Q: The target is dihydrofolate reductase from Pancrustacea.

Target sequence: MNLHLIAATCEGMGIGIKGTLPWKLKSELAFFTYMTTNTKNPNKRNVVLMGRRTWESIPKENRPLKNRINIVLTSQSLDYGNDVIVCKNIPHAFEVIEKIKDRIENIWVTGGSSVYKEAMESPNFYRLYLTRIKKYFECDTFFPTIPNDFVLTEDPNIPQGIQEENDIQFVYEVYKKE

Starting binder sequence: MKIEEYYERLSPERKEIVEEVLSEAPEESRPIYLFLFLFYNQPEPDPDDFEEYIKSFKGNIREALEEKFKKLQ

The two are predicted to dock like this:
């Protein structure tokens, strides 16, 4: 199964500060929800795969992310209820995914930094969906270096050109591995 | 068939997904997301029904819908 990464970065490749986003963009939230929930087969759902810190950054009223299979990576023995799958690492997540793959359409990696890095290095890497916010924000967490053999590609599901909301400009990019 | 009927035929889960995305989206983006959900997630959408929907809009929204419609056919 293929890994789809989704992230938003500001200038300097920042992705967060003190466990939250430094920006608030309705467009980015809607895009995230659309891309991670949308399936061509109505009988299948997408997986959202994230690290524990990313999971905990989601407000309690908004987690688990609705209409998606939530997988949280942690080495801790944690129980987030019946609606959340807890795995120790990506290999363990793939073992679980394989057992239920007939119910899954796509796998979306939603963070954080170490999970993005591992996913980009994986032989299962397929696409990186990266929103580039054209403004500096102070961050303490950063998206990893994008490998040199990743190149921009086109996708009919992303908006084209420069977007703007609340005087903040951003673009949607999609990368593939050469 | 009218766009409202395409929506009404969605499962409750699919309706919930559509409503979540629309509620999150800026107002000007909502027609585009609705189009994507209804056209893309139907087994055999009638292009004429969606062309009529697109014609109900003007300006930048209509242009964005026309561009998306052309690319998805």
């Amino acid at each position: 199964m293929n890994l789809h990464l989704i992230a938003a970065t500001c200038e300097g490749m920042g992705i967060g500060i003190k466990g939250t986003l430094p920006w608030k963009l309705k467009s980015e939230l809607a895009f995230f929800t659309y891309m991670t929930t949308n399936t061509k087969n109505p009988n299948k759902r997408n997986v959202v795969l994230m690290g524990r810190r990313t999971w905990e950054s989601i407000p309690k009223e908004n987690r688990p992310l609705k209409n998606r299979i939530n997988i949280v990576l942690t080495s801790q023995s944690l129980d987030y209820g019946n609606d959340v799958i807890v795995c120790k690492n990506i290999p363990h997540a793939f073992e679980v995914i394989e057992k239920i793959k007939d119910r899954i359409e796509n796998i979306w990696v939603t963070g954080g930094s170490s999970v993005y890095k591992e996913a980009m290095e994986s032989p299962n890497f397929y696409r990186l969906y990266l929103t580039r916010i054209k403004k500096y924000f102070e961050c303490d967490t950063f998206f990893p270096t994008i490998p040199n053999d990743f190149v921009l590609t086109e996708d009919p599901n992303i908006p084209q050109g420069i977007q703007e909301e609340n005087d903040i400009q951003f673009v949607y990019e999609v990368y593939k591995k050469e | 068939m009218k766009i409202e009927e395409y929506y009404e035929r969605l499962s409750p889960e699919r309706k919930e997904i559509v409503e979540e995305v629309l509620s999150e989206a800026p107002e000007e983006s909502r027609p585009i997301y609705l189009f994507l959900f209804l056209f893309y997630n139907q087994p055999e959408p009638d292009p004429d029904d969606f062309e009529e929907y697109i014609k109900s809009f003007k300006g930048n929204i209509r242009e964005a819908l026309e561009e998306k419609f052309k690319k998805l056919q």

A: The structures and effects described here are predictions from a structural model, and none has been verified by measurement.

Q: Would the binder bind better or worse after R14Q?

A: Worse, according to the prediction. Arg14, in the binder's second helix, hydrogen bonds to Thr39 in a target loop, including to its backbone. The shorter glutamine gives up that bonding and rests against the target's Pro42. New contacts elsewhere, with the target's Asn38 and Asn157, apparently do not compensate, so the starting design stays.

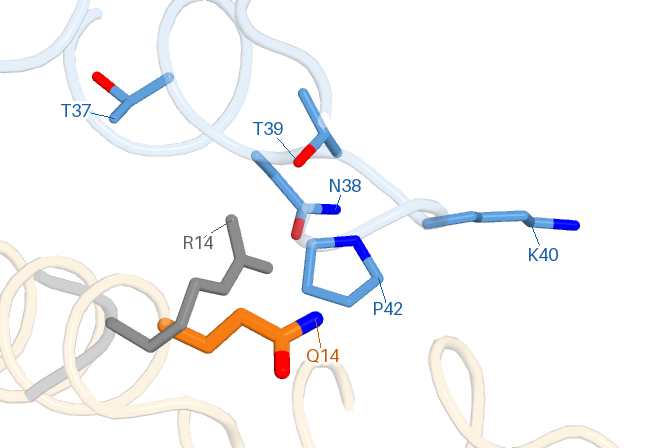
R14Q beside the target's Thr39 and Pro42, with the old side chain in gray, the new one in orange and target residues in blue. Dashes in these pictures mark polar contacts in a single prediction; the text counts only contacts that most of the models share.

Q: How is the favourability of binding affected by E16K/E24A/Y33M/F37Y?

A: It is predicted to drop sharply, and the mutant cannot be placed reliably on the target. Before the change, the binder's Glu24, Tyr33 and Phe37 all lie against the target helix carrying Ala30, Thr33 and Tyr34, while its Glu16 skims a nearby loop. Methionine cannot reproduce the binder tyrosine's hydrogen bond to the backbone of the target's Phe31. That may matter, but no single mutation can be blamed, and none is kept.

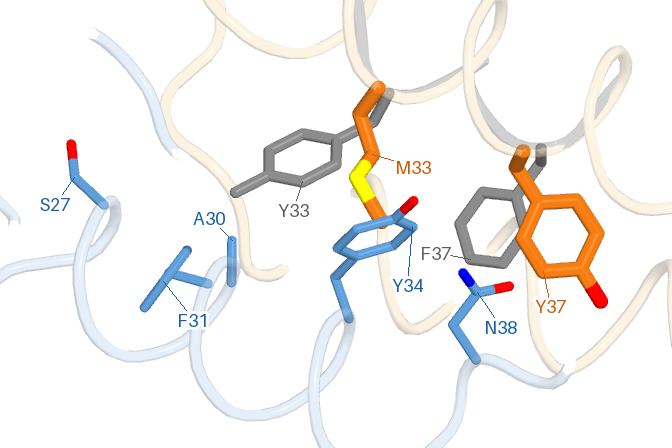
Y33M and F37Y near the target's Ala30, Phe31 and Tyr34, with the mutant laid onto the earlier design's pose.

Q: Is E24L worth making?

A: Probably, yes, as a gain in binding is predicted. Glu24, in the binder's second helix, lies against the target's Leu29, Ala30 and Thr33 and hydrogen bonds to the threonine. Leucine covers the same residues without that bond, and the binder's Phe37 also reaches the target's Asn38. This largely nonpolar patch likely suits leucine better than a charged group that is costly to pull away from water. The mutant becomes the best design so far.

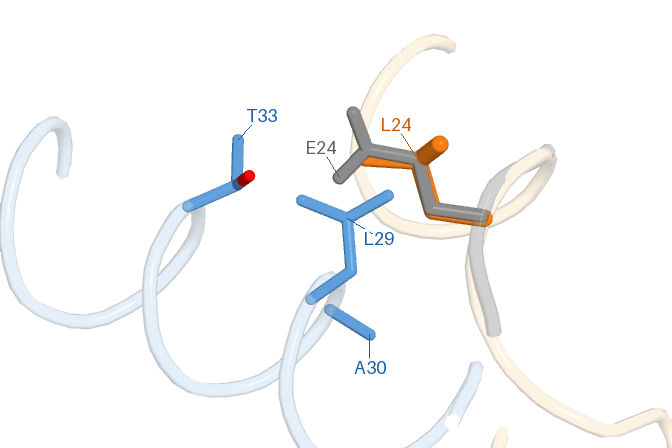
E24L with the target's Leu29, Ala30 and Thr33.

Q: With Leu24 in the binder, what is the binding consequence of R14Q?

A: Reduced binding is expected. Here the binder's Arg14 both hydrogen bonds to the target's Thr39 and leans on its Pro42. Glutamine retains only the proline contact, which suggests that touching this loop is no substitute for hydrogen bonding to it. Arginine stays.

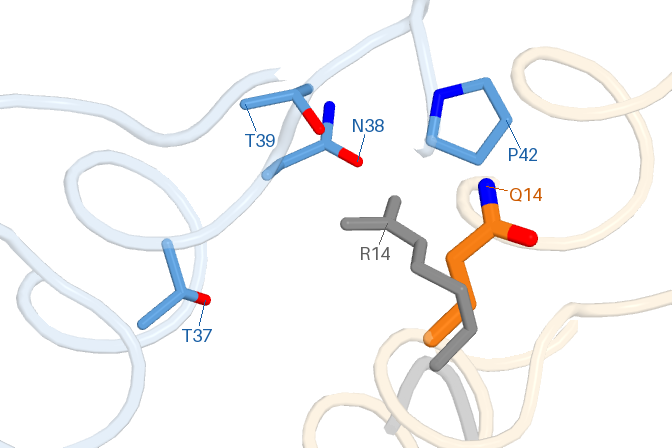
R14Q with the target loop around Thr39 and Pro42.

Q: Tell me plainly whether E13W/E20D/L24F/A25N helps or harms binding.

A: It harms predicted binding badly, leaving no trustworthy model of the complex. Tryptophan cannot form the salt bridge that the binder's Glu13 makes with the target's Arg45. The other mutations shorten the binder's Glu20, which touches the target's Thr33, and enlarge its Leu24 and Ala25 beside the target's Ala30. Lost charge pairing and crowding are both plausible causes, and the mutant is set aside.

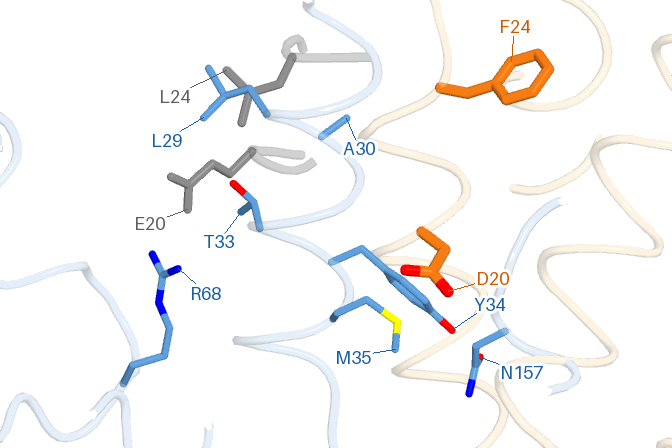
L24F and E20D near the target's Leu29, Ala30 and Thr33, with the mutant laid onto the earlier design's pose.

Q: Does the I17N/I61T mutant gain or lose affinity?

A: It gains predicted affinity. Ile17, in the binder's second helix, merely touches the target's Asn67. Asparagine hydrogen bonds to that residue and sits against the target's Thr37, and the binder's neighbouring Glu16 now bonds to Asn67 too. Position 61, in the binder's fifth helix, has no lasting target contact either way. Better polar pairing is the likelier explanation, though the mutations are not tested separately. Both carry forward into the best design so far.

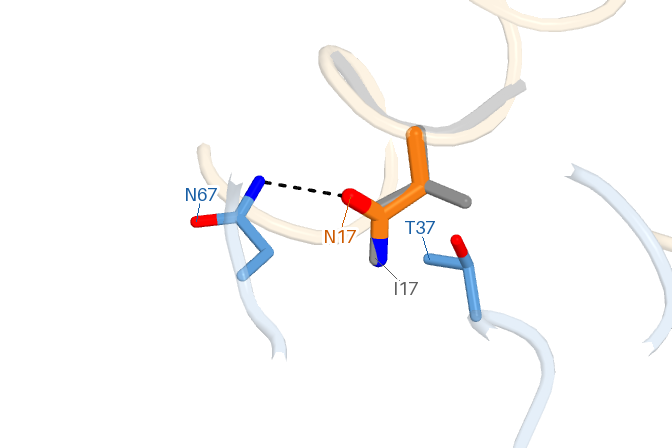
I17N with the target's Thr37 and Asn67.

Q: Would binding be better or worse after L24F/P26L/F37W/E67A?

A: Much worse, the model suggests. The binder's Phe24 and Trp37 touch the same target residues as their smaller predecessors, so the added bulk finds no new partners. In the binder's loop, replacing the rigid Pro26 with leucine trades the target's Ser27 for its Glu165. The binder's Ala67 no longer brushes the target's Gln160, and its Lys71 loses a hydrogen bond there. Any of these could contribute, and all four mutations are dropped.

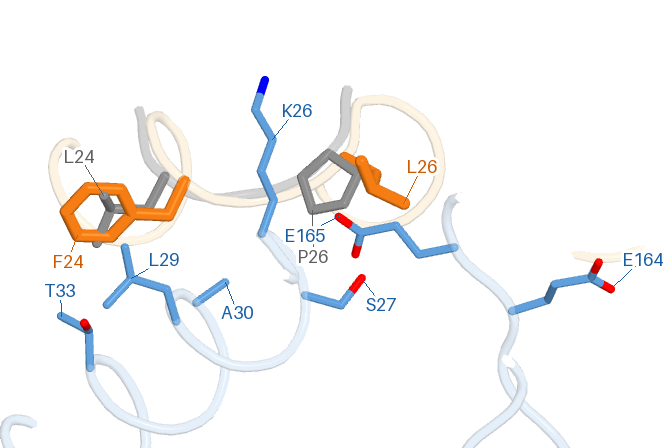
L24F and P26L with target residues including Lys26, Ala30, Thr33 and Glu165.

Q: How does L36F affect the favourability of binding?

A: It goes down in the prediction. Leu36, in the binder's third helix, rests against the target's Tyr34. Phenylalanine keeps that contact and extends to the target's Asn157, Ile158 and Pro159, with further contacts appearing elsewhere. The contacts do not explain the decline, but they show that touching more of the target need not make a better design. Leucine remains.

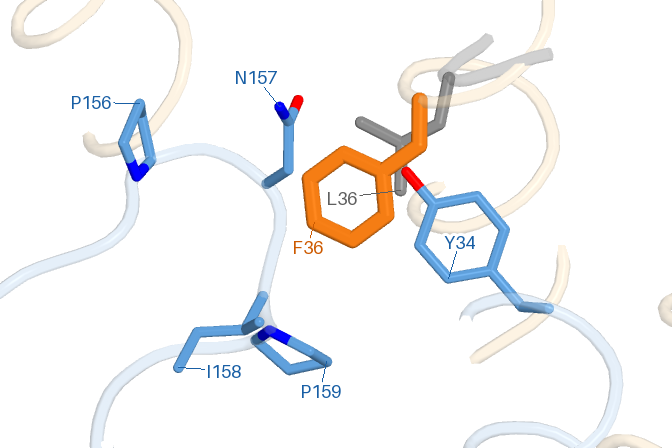
L36F with the target's Tyr34 and its loop from Pro156 to Pro159.

Q: What about E13S/E16T/Y40R/N41D? Is it worth it?

A: Probably not, since binding is predicted to fall. The binder's Ser13 loses the salt bridge to the target's Arg45, and its Thr16 loses the hydrogen bond to the target's Asn67. The binder's Arg40 bonds to the target's Tyr34 and Asn157, but brings a positive charge close to the target's Lys40. Position 41 of the binder stays marginal. Lost polar pairs and charge repulsion may both count, and nothing is retained.

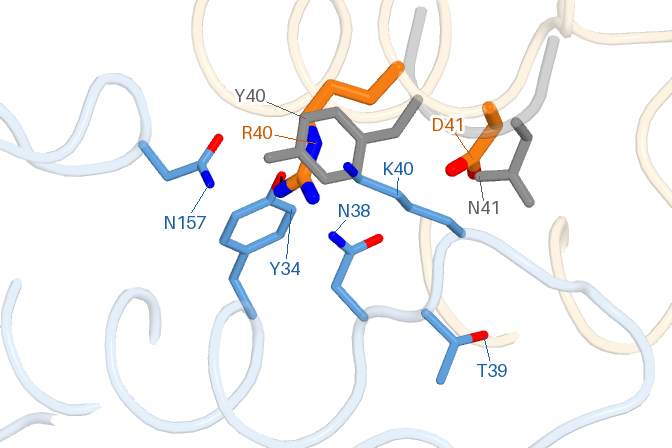
Y40R and N41D with the target's Tyr34, Asn38, Lys40 and Asn157.

Q: Summarise the binding consequence of E16R.

A: Greatly reduced binding is predicted. The binder's Glu16 hydrogen bonds to the target's Asn67, whereas arginine finds no stable partner. The target's Lys66 is close by, so a positive charge is probably also less welcome than a negative one. This mutation stands alone, which makes a good case for keeping the glutamate.

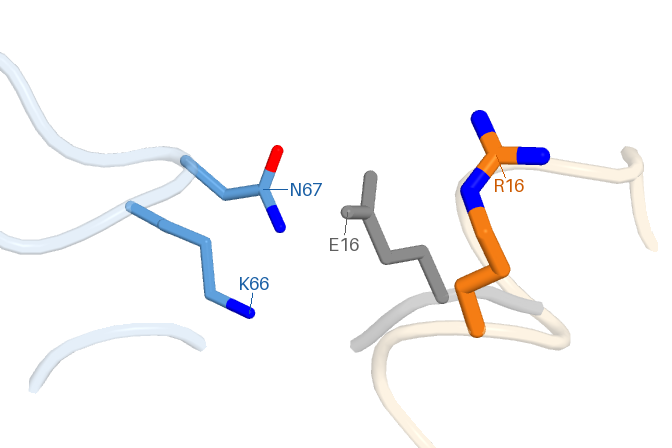
E16R beside the target's Lys66 and Asn67.

Q: Now that the binder carries Asn17 and Thr61, does R14Q help or harm?

A: Neither, really, as predicted binding is about the same. This time the binder's glutamine keeps a hydrogen bond to the backbone of the target's Thr39, along with the Pro42 contact. That bond is missing in both earlier R14Q mutants, so reaching the loop's backbone may matter more than arginine's charge. With no gain, the binder keeps Arg14.

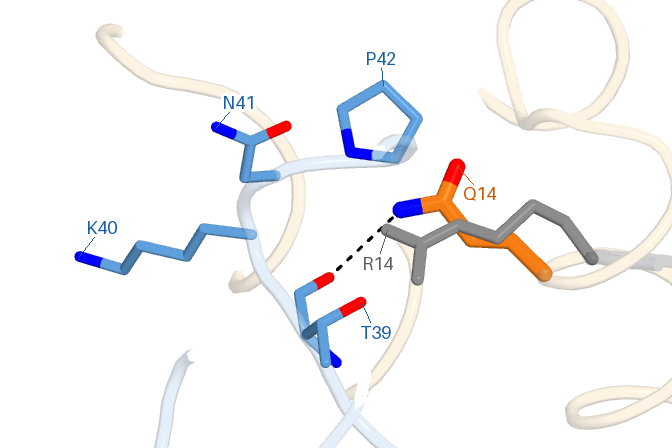
R14Q with the target's Thr39, Lys40, Asn41 and Pro42.

Q: Does the Y40N mutant gain or lose affinity?

A: Neither, with computed affinity essentially unchanged. Tyr40, in the binder's third helix, lies against the target's Lys40 and Asn157 and hydrogen bonds to the latter. Asparagine gives up the packing but preserves that bond and adds one to the target's Tyr34. The aromatic ring therefore seems dispensable when a polar group takes over. The best design so far is unchanged.

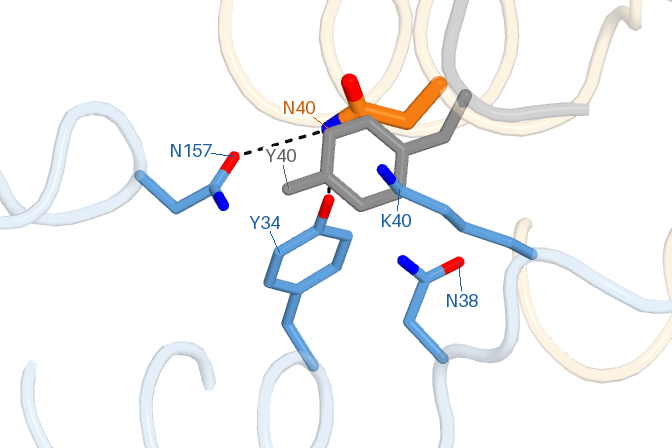
Y40N with the target's Tyr34, Lys40 and Asn157.

Q: Would the binder bind better or worse after R30K/Y40N/A64Q/K68I?

A: Better, the prediction says. In the binder's fifth helix, Gln64 hydrogen bonds to the backbone of the target's Gln160, which alanine did not reach. The binder's Ile68 only grazes that loop, giving up lysine's bonds to the backbone of the target's Pro156 and Ile158. The binder's Asn40 bonds to the target's Asn157, its Lys30 makes no lasting contact, and its Arg14 gains a bond to the backbone of the target's Lys40.

Since Y40N alone is neutral, the gain probably involves the other mutations, perhaps Q64's new bond, but none is isolated. All four enter the best design so far.

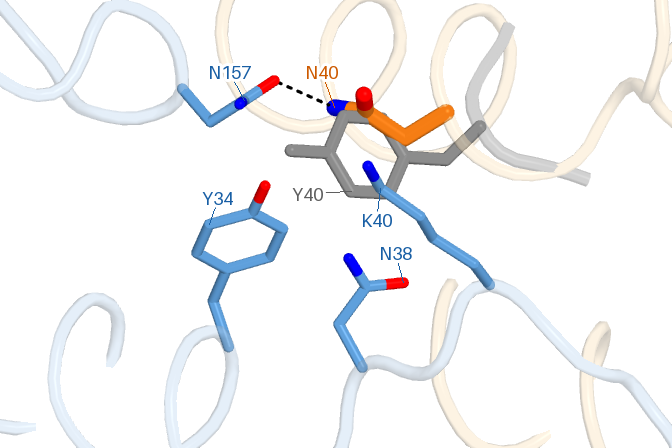
Y40N with the target's Tyr34, Asn38, Lys40 and Asn157.

Q: How is the favourability of binding affected by N17A/L24E/L36Y/Q64A?

A: It is expected to fall steeply. The alanines remove the hydrogen bonds from the binder's Asn17 to the target's Asn67 and from its Gln64 to the target's Gln160. The binder's Glu24 returns a charge to the patch where leucine did better, and its Lys71 loses a salt bridge to the target's Glu154. Although the binder's Tyr36 bonds to the backbone of the target's Ile158, the combined losses seem to dominate. The mutant is discarded.

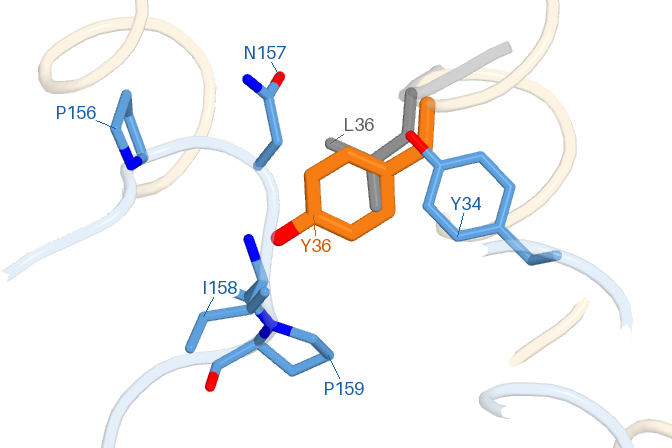
L36Y with the target's Tyr34, Asn157, Ile158 and Pro159.

Q: Would E13K/E20K/F37L/Q64V be worthwhile?

A: Probably not. A large loss of binding is predicted, and the model settles on no dependable arrangement. Lysine at the binder's position 13 would face the target's Arg45 with a like charge, and its Val64 has no side-chain donor for the Gln160 backbone of the target. The binder's positions 20 and 37 also change where they met the target's Thr33 and Tyr34. The causes cannot be separated, and none of these mutations carries forward.

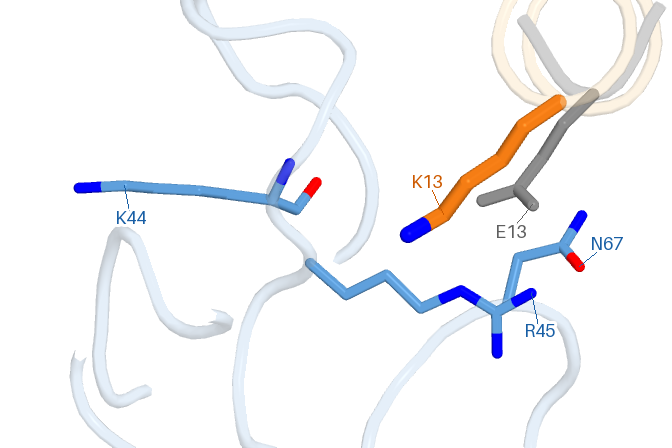
E13K near the target's Lys44, Arg45 and Asn67, with the mutant laid onto the earlier design's pose.

Q: What is the consequence of L24M/P26K/Q64E/E67P for binding?

A: Reduced binding, in the model. The binder's Met24 covers the same patch as leucine, while its Lys26 swaps proline's contacts with the target's Lys26 and Ser27 for a bond to the backbone of the target's Glu164. The binder's Glu64, Pro67 and Lys71 all lose touch with the target's Gln160. Proline may distort the fifth helix, and glutamate cannot donate glutamine's hydrogen bond, so a loosened hold on that loop is a plausible cause. The mutations are not kept.

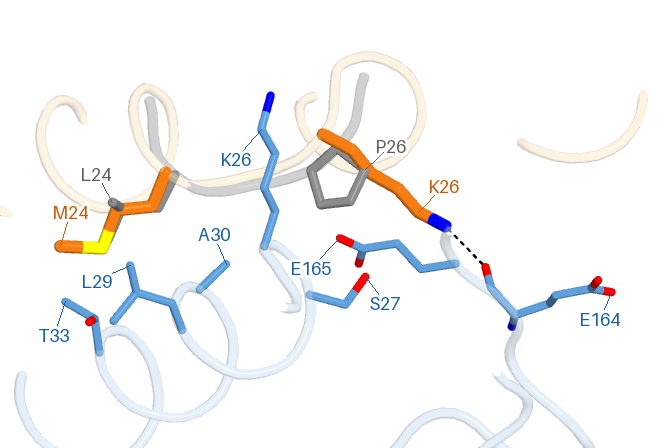
L24M and P26K with target residues including Lys26, Ser27, Ala30 and Glu164.

Q: Plainly, does L72M help or harm?

A: Neither, as little change in binding is predicted. Leu72, near the end of the binder's fifth helix, touches the target's Pro156. Methionine does likewise and also reaches the target's Asn157. Either nonpolar side chain seems adequate, and leucine stays.

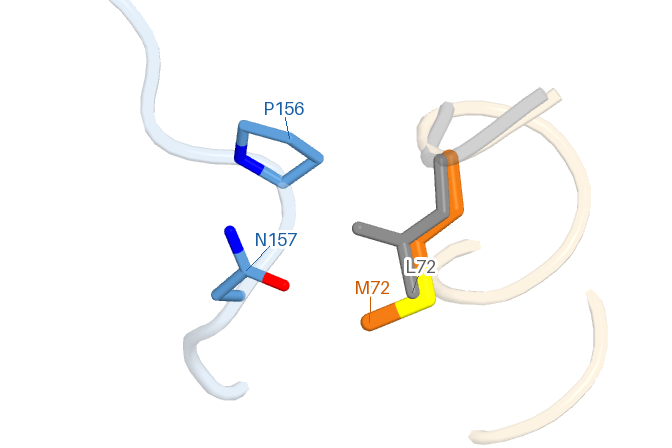
L72M with the target's Pro156 and Asn157.

Q: Which design is best overall?

A: The one carrying I17N/E24L/R30K/Y40N/I61T/A64Q/K68I. It is predicted to bind far better than the starting design, and its interface is modelled with confidence.

Final binder sequence: MKIEEYYERLSPERKENVEEVLSLAPEESKPIYLFLFLFNNQPEPDPDDFEEYIKSFKGNTREQLEEIFKKLQ

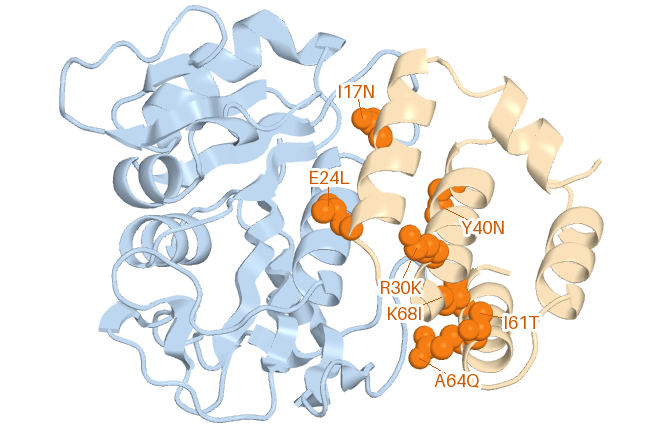
The whole final complex, with the target in pale blue, the binder in pale orange and the side chains that differ from the start as orange spheres.

Q: What does this target want from a binder?

A: The predictions favor nonpolar cover for the target helix from Leu29 to Tyr34. Leucine suits binder position 24, alongside the retained Val21, Pro26, Tyr33, Leu36 and Phe37.

On the surrounding loops, they favor matched polar side chains. The binder's Glu13 pairs with the target's Arg45, its Glu16 and Asn17 with the target's Asn67, and its position 14 needs a donor that reaches the backbone of the target's Thr39. The binder's Asn40, Gln64 and Lys71 hold the target's Asn157, Gln160 and Glu154, respectively, while leucine or methionine serves at binder position 72.

In the binder, the predictions argue against arginine at 16, glutamate at 24 and phenylalanine at 36. Less certainly, because the evidence comes from combined mutations, they disfavor positive charge at 13 or 40, aromatic bulk at 24, replacing Pro26, and proline within the fifth helix.